# Fitting a helical minibinder to an ABM domain

The binder covers a patch on an ABM domain-containing protein from Anaeromyxobacter, formed mainly by two helices and a neighbouring loop. One helix mixes leucines with charged side chains, chiefly arginines, while the other offers a leucine among polar residues.

Target sequence: MFATTIRFALPEGTDWERLRQLAIRRTFEIYRFVPGLRSMAFVYSPEQSELGGNFVWETQDHAEAFLRSEAWRTAVSLYGEPQVERAEVCAYVEDGDLVFPPDYDARPSPYGQEAPSPPPAG

The starting design, a 67-residue minibinder: MTEKERIIRELADALRAGLERGDLDEAFHAALKRLVAIGATVNEMIAMEELYDELRDIRRERARRRQ

The binder's third helix makes most of the contacts, with help from its second. Nothing here is measured in a lab: the structures are computed, and every effect is judged from a prediction. Each round alters the working design, the best binder so far, and is compared with it.

## Along the target's arginines

The first round puts serine in place of Ala47, which only grazes the target's Arg18. Provided this serine is present, the binder's hold is predicted to tighten, and it joins the working design. Its hydroxyl accepts a hydrogen bond from Arg18, probably gaining a polar contact for very little added bulk.

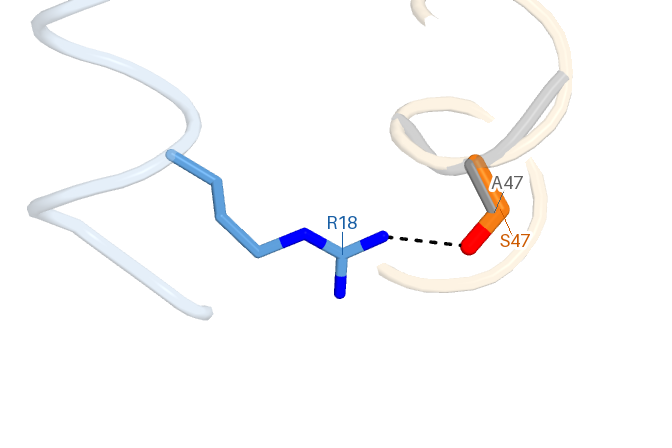
Serine replaces Ala47 beside the target's Arg18, with the old side chain in gray, the new one in orange and the target in blue. Here and below, any dashes link polar atoms that lie close in one sampled model; the text counts only contacts that most of the models share.

Next comes leucine in place of Arg56, which forms a salt bridge with the target's Glu29 but sits near its like-charged Arg26. In this variant, the modelled bond is about as strong as before, so the working design stands. Leucine just brushes the target's Arg25; losing an attraction and a repulsion together may roughly cancel.

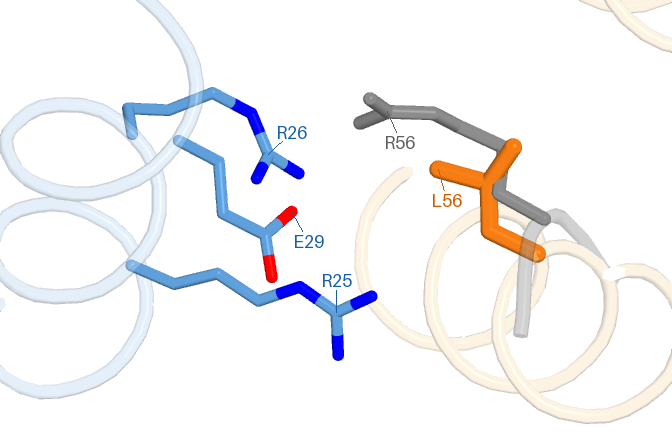
Leucine replaces Arg56 near the target's Arg25, Arg26 and Glu29.

Round three combines leucine in place of Arg56 with glutamate in place of Arg21, histidine in place of Glu49 and tyrosine in place of Asp53. Arg21 has no steady target contact. Glu49 touches the target's Leu22 and Leu78, pairs with Arg26 and hydrogen-bonds to Tyr79. Asp53 pairs with the target's Arg25 and Arg26 but lies near Glu29. On this prediction, the set would make binding stronger, and all four are kept.

His49 retains the contacts with both leucines, Tyr53 lies against the target's Leu22, Arg25, Arg26 and Glu29, and positions 21 and 56 touch little or nothing. Long charged side chains have greasy stems, so a ring across them may serve better than salt bridges, though no single substitution can be credited.

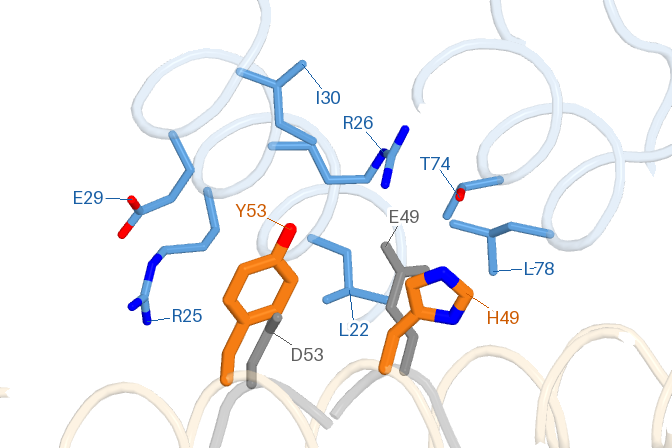
Tyrosine replaces Asp53 and histidine replaces Glu49, among target residues including Leu22, Arg25, Arg26, Glu29 and Leu78.

## The target's loop and its surroundings

Round four tries arginine in place of Asn43 and aspartate in place of Leu56. Asn43 hydrogen-bonds to the target's backbone at Gly13 and Asp15, while Leu56 skims Arg25 and Glu29. Under this pair, predicted affinity moves sharply downward, and both are dropped. No reliable bound arrangement emerges. Arginine may be too long to reproduce the amide's backbone bonds, and aspartate may repel the target's Glu29.

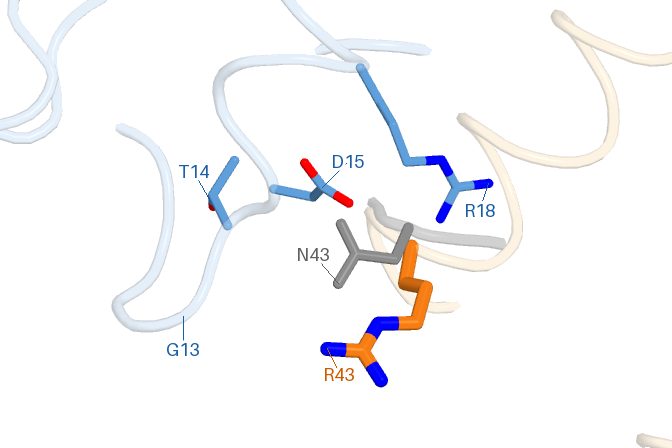
Arginine replaces Asn43 by the target's Gly13, Thr14, Asp15 and Arg18.

Round five places glutamate at Val42, which rests against the target's Leu10 and Pro11, and histidine at Met45, which meets its Ser77 and Leu78. With both present, the hold is expected to loosen greatly, so neither is kept. Glu42 loses Leu10, His45 gives up Leu78 while bonding to the backbone of Ser77, and the binder's Asn43 loses both backbone bonds. Polar groups probably suit these greasy contacts poorly.

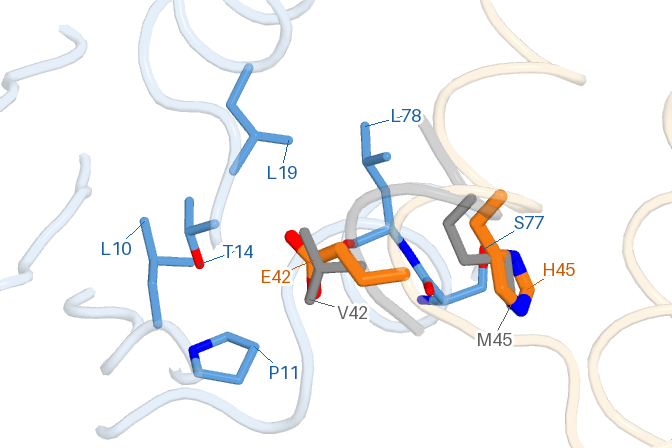
Glutamate replaces Val42 and histidine replaces Met45, near the target's Leu10, Pro11, Ser77 and Leu78.

## The binder's first helix and the loop after it

Round six puts glutamate in place of Ala17, which has no steady target contact. In this variant, the computed bond is about as strong as in the working design, which stays unchanged. Glu17 likewise finds no partner, probably being too distant for its charge to matter.

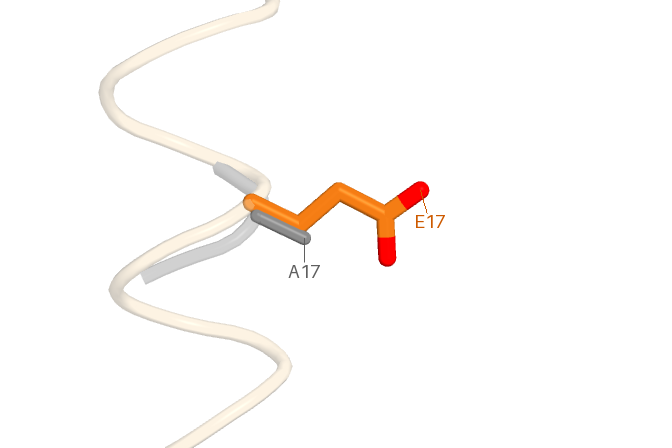
Glutamate replaces Ala17, with no target residue close enough to draw.

Round seven tries threonine in place of Asp23, a loop residue also clear of the target. On this prediction, it would make binding essentially no different, and it is not adopted. Threonine makes no lasting contact either, which likely explains the result.

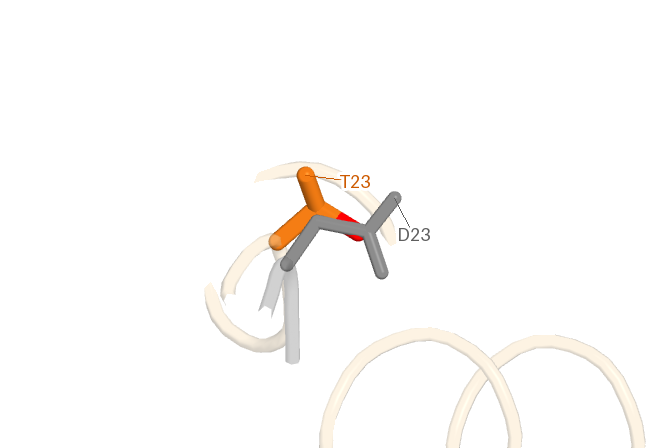
Threonine replaces Asp23, with no target residue near enough to show.

## Around the target's Leu22 and Arg18

Round eight brings proline in place of Lys33, which has no steady target contact, and tyrosine in place of His49, which touches the target's Leu22 and Leu78. Under these substitutions, predicted affinity moves upward, and both enter the working design. Tyr49 keeps both leucines, reaches the target's Thr74 and hydrogen-bonds to its backbone. A longer ring with a polar tip plausibly spans the two target helices better. Pro33 makes no steady contact, but an indirect effect on the binder's helix cannot be excluded.

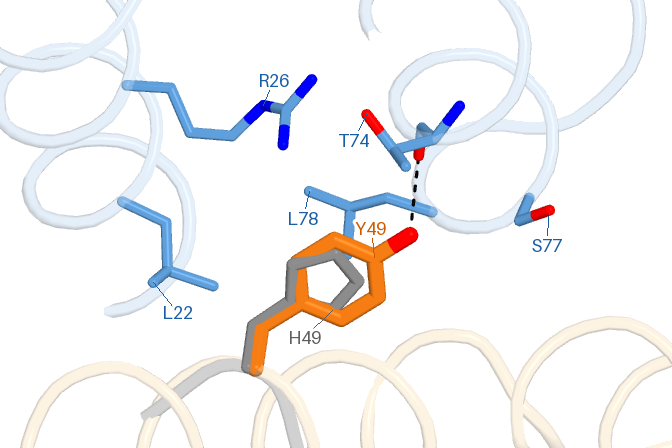
Tyrosine replaces His49 among the target's Leu22, Arg26, Thr74, Ser77 and Leu78.

Round nine puts aspartate in place of Glu50, which forms a salt bridge with the target's Arg18 and leans on Leu22. Provided aspartate is present, the modelled hold loosens, so glutamate stays. The salt bridge survives, but the Leu22 contact goes, as does one between the binder's Leu32 and the target's Ser77. One carbon shorter, aspartate seems unable to do both jobs.

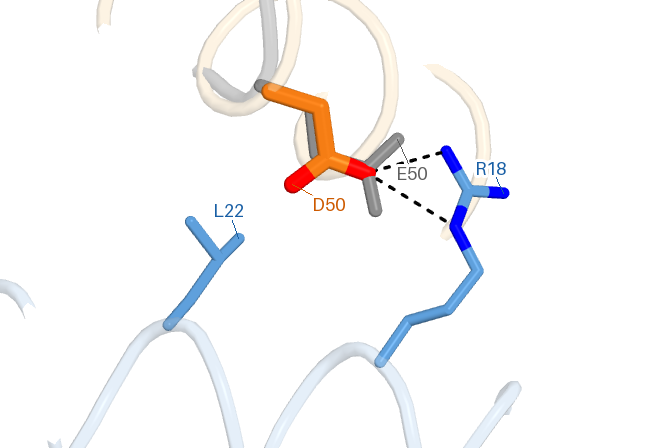
Aspartate replaces Glu50 beside the target's Arg18 and Leu22.

Round ten tries tyrosine in place of Ser47, a hydrogen-bond partner of the target's Arg18. In this variant, the predicted bond with the target is weaker, and serine remains. Tyrosine only grazes Arg18, and the binder's Val36 loses the target's Ser77. The ring probably carries its hydroxyl too far out to bond as serine does.

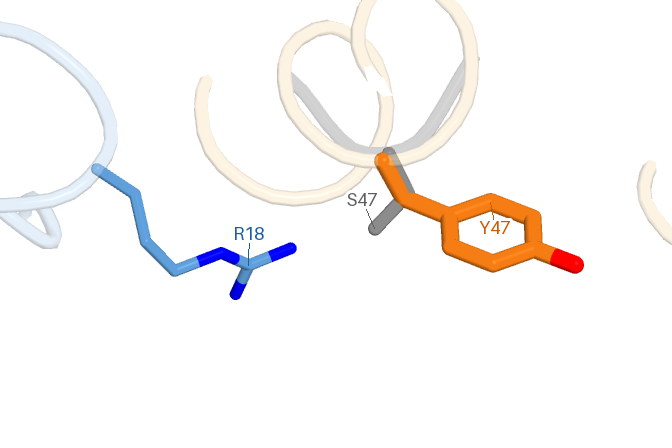
Tyrosine replaces Ser47 next to the target's Arg18.

Round eleven puts methionine in place of Glu50, the partner of the target's Arg18 and Leu22. On this prediction, it would make binding weaker, and it is set aside. Methionine touches both but forms no salt bridge, and the binder's Leu32 again loses the target's Ser77. Length without charge appears insufficient.

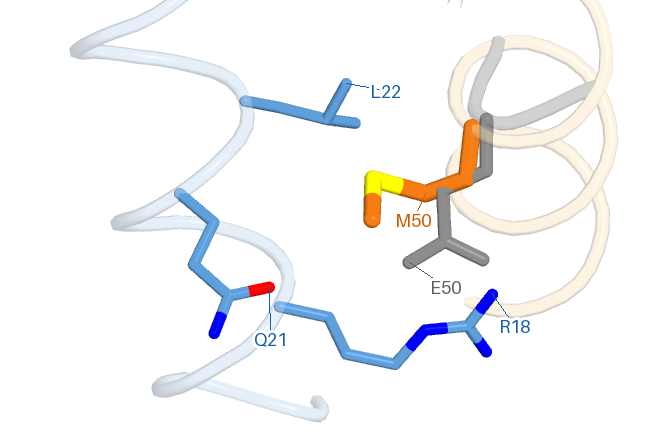
Methionine replaces Glu50 near the target's Arg18, Gln21 and Leu22.

## Across both target helices

Round twelve combines lysine in place of Leu32, histidine in place of Met45, lysine in place of Glu50 and glutamate in place of Arg60. On the target, Leu32 touches Thr74 and Ser77, Met45 touches Ser77 and Leu78, Glu50 meets Arg18 and Leu22, and Arg60 pairs with Glu29 while lying near Arg25. Under this set, computed affinity falls steeply, and all four are discarded. The complex has no trustworthy predicted arrangement. Two salt bridges become potential repulsions and two greasy side chains turn polar, so the blame cannot be divided.

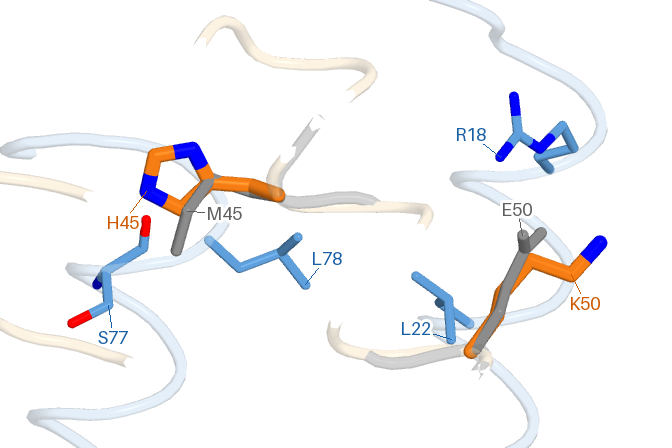
Lysine replaces Glu50 and histidine replaces Met45 near the target's Arg18, Leu22, Ser77 and Leu78, with the variant overlaid on the earlier design's pose.

Round thirteen has threonine in place of His29, which touches and hydrogen-bonds to the target's Glu70, and asparagine in place of Tyr53, which covers its Leu22, Arg25, Arg26 and Glu29. With these present, the hold is expected to loosen, and neither is kept. Thr29 preserves the hydrogen bond, but Asn53 reaches only Arg25. The binder's Tyr49 gains the target's Arg26, while Val42, Met45 and Ile46 each lose a contact. Reduced coverage is a plausible cause, though either substitution may contribute.

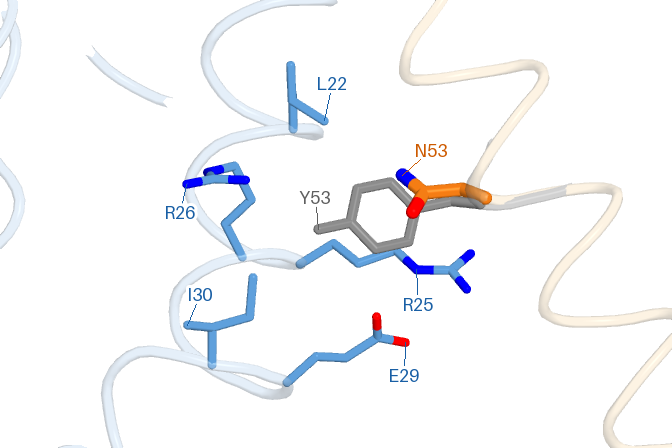
Asparagine replaces Tyr53 by the target's Leu22, Arg25, Arg26, Glu29 and Ile30.

Round fourteen pairs valine in place of Ile46, which sits against the target's Arg18, Leu19 and Leu22, with aspartate in place of Glu50, which meets Arg18 and Leu22. In this variant, the modelled bond is far weaker, so both are dropped. Val46 misses Leu19, and Asp50 keeps only its salt bridge. Aspartate alone costs less, suggesting that isoleucine's extra carbon matters too.

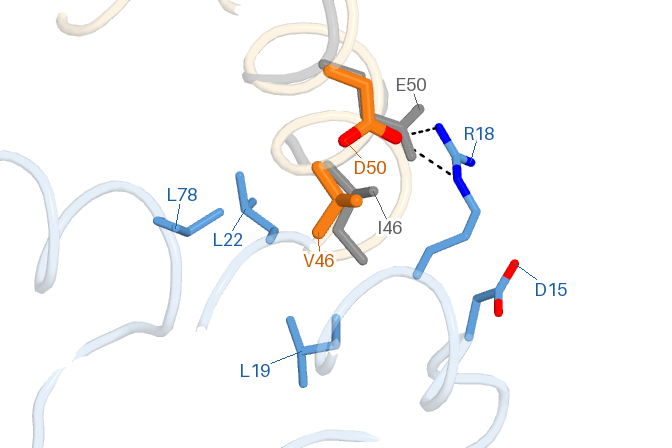
Valine replaces Ile46 and aspartate replaces Glu50, near the target's Arg18, Leu19 and Leu22.

Round fifteen puts leucine in place of Val36, glutamate in place of Tyr49, and phenylalanine in place of both Tyr53 and Leu56. On the target, Val36 touches Ser77, Tyr49 spans Leu22, Thr74 and Leu78, Tyr53 covers Leu22, Arg25, Arg26 and Glu29, and Leu56 skims Arg25 and Glu29. On this prediction, binding would be weaker, and the working design stands.

Leu36 and Phe53 keep their predecessors' contacts, and Phe56 rests on the target's Glu29. Glu49 regains a salt bridge to the target's Arg26 but loses Thr74 and its backbone bond. That trade may explain the decline, but it is not tested alone.

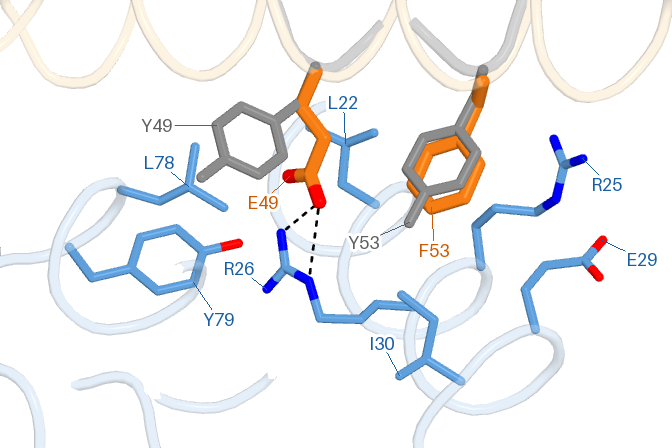
Phenylalanine replaces Tyr53 and glutamate replaces Tyr49, among target residues including Leu22, Arg25, Arg26, Glu29 and Leu78.

Round sixteen tries only leucine in place of Tyr53, the ring over the target's Leu22, Arg25, Arg26 and Glu29. Under this substitution, predicted affinity moves far downward, and tyrosine stays. Leucine reaches only Arg25, while the binder's Tyr49 exchanges its backbone bond to the target's Thr74 for a hydrogen bond to Arg26. Greasiness alone seems inadequate: a broad ring likely covers this patch and helps position its neighbour.

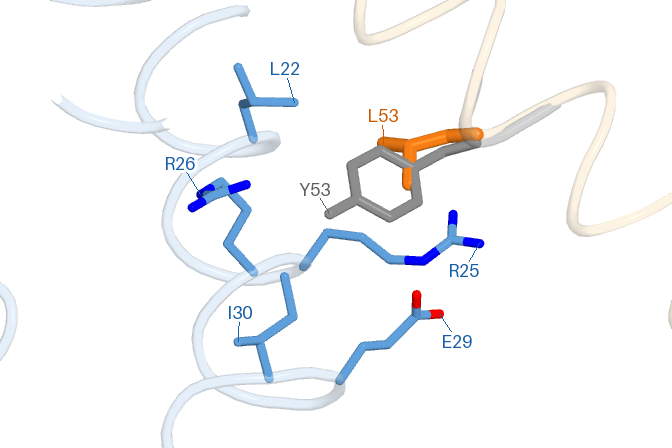
Leucine replaces Tyr53 near the target's Leu22, Arg25, Arg26, Glu29 and Ile30.

Round seventeen puts glutamine in place of Glu50, which pairs with the target's Arg18 and touches Leu22. Provided glutamine is present, the computed hold loosens, so glutamate is retained. The salt bridge becomes a hydrogen bond, the Leu22 contact disappears, and the binder's Leu32 loses the target's Ser77. Together with aspartate and methionine, this suggests that position 50 needs both charge and reach.

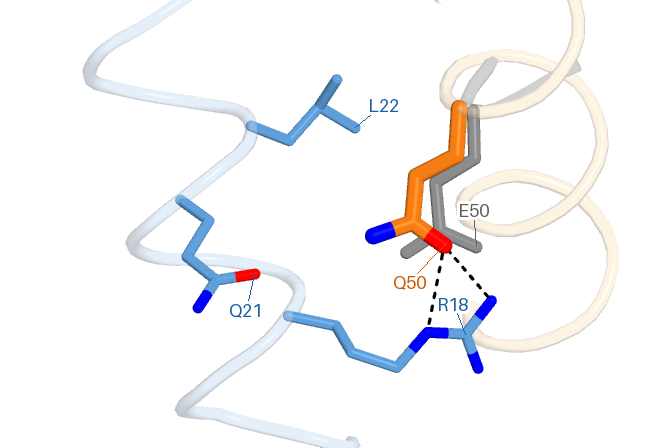
Glutamine replaces Glu50 beside the target's Arg18, Gln21 and Leu22.

## The whole interface

The best design comes from round eight. It carries Glu21, Pro33, Ser47, Tyr49, Tyr53 and Leu56, and is predicted to bind far better than the starting design, through a confidently modelled interface.

Final sequence: MTEKERIIRELADALRAGLEEGDLDEAFHAALPRLVAIGATVNEMISMYELYYELLDIRRERARRRQ

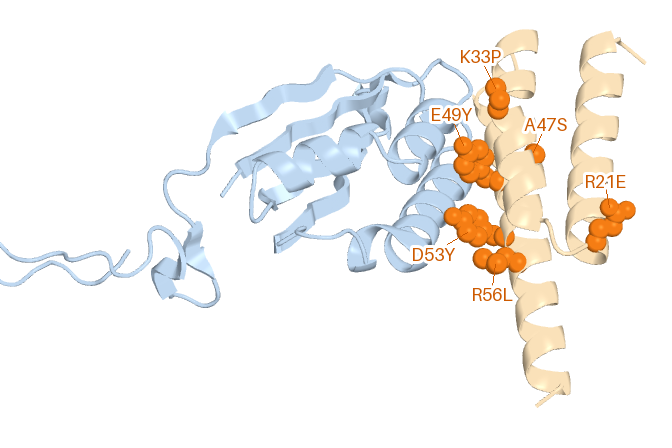
The final complex shows the target in pale blue and the binder in pale orange, with side chains that differ from the start as orange spheres.

The predictions favor an interface carried by the binder's third helix. It needs a broad ring at 53 across the target's Leu22, Arg25, Arg26 and Glu29, and appears to prefer tyrosine at 49, reaching Thr74 and Leu78. The target's Arg18 is best met by glutamate at 50 and a small hydroxyl at 47. With less certainty, because they change only in combination, the predictions also favor greasy side chains at binder positions 32, 42 and 45, isoleucine at 46, and asparagine at 43 for the target's loop backbone.

They argue against shortening or neutralizing Glu50, removing the ring at 53, adding bulk at 47, or putting polar groups into the greasy contacts. The substitutions tried at binder positions 17 and 23, away from the target, make little predicted difference.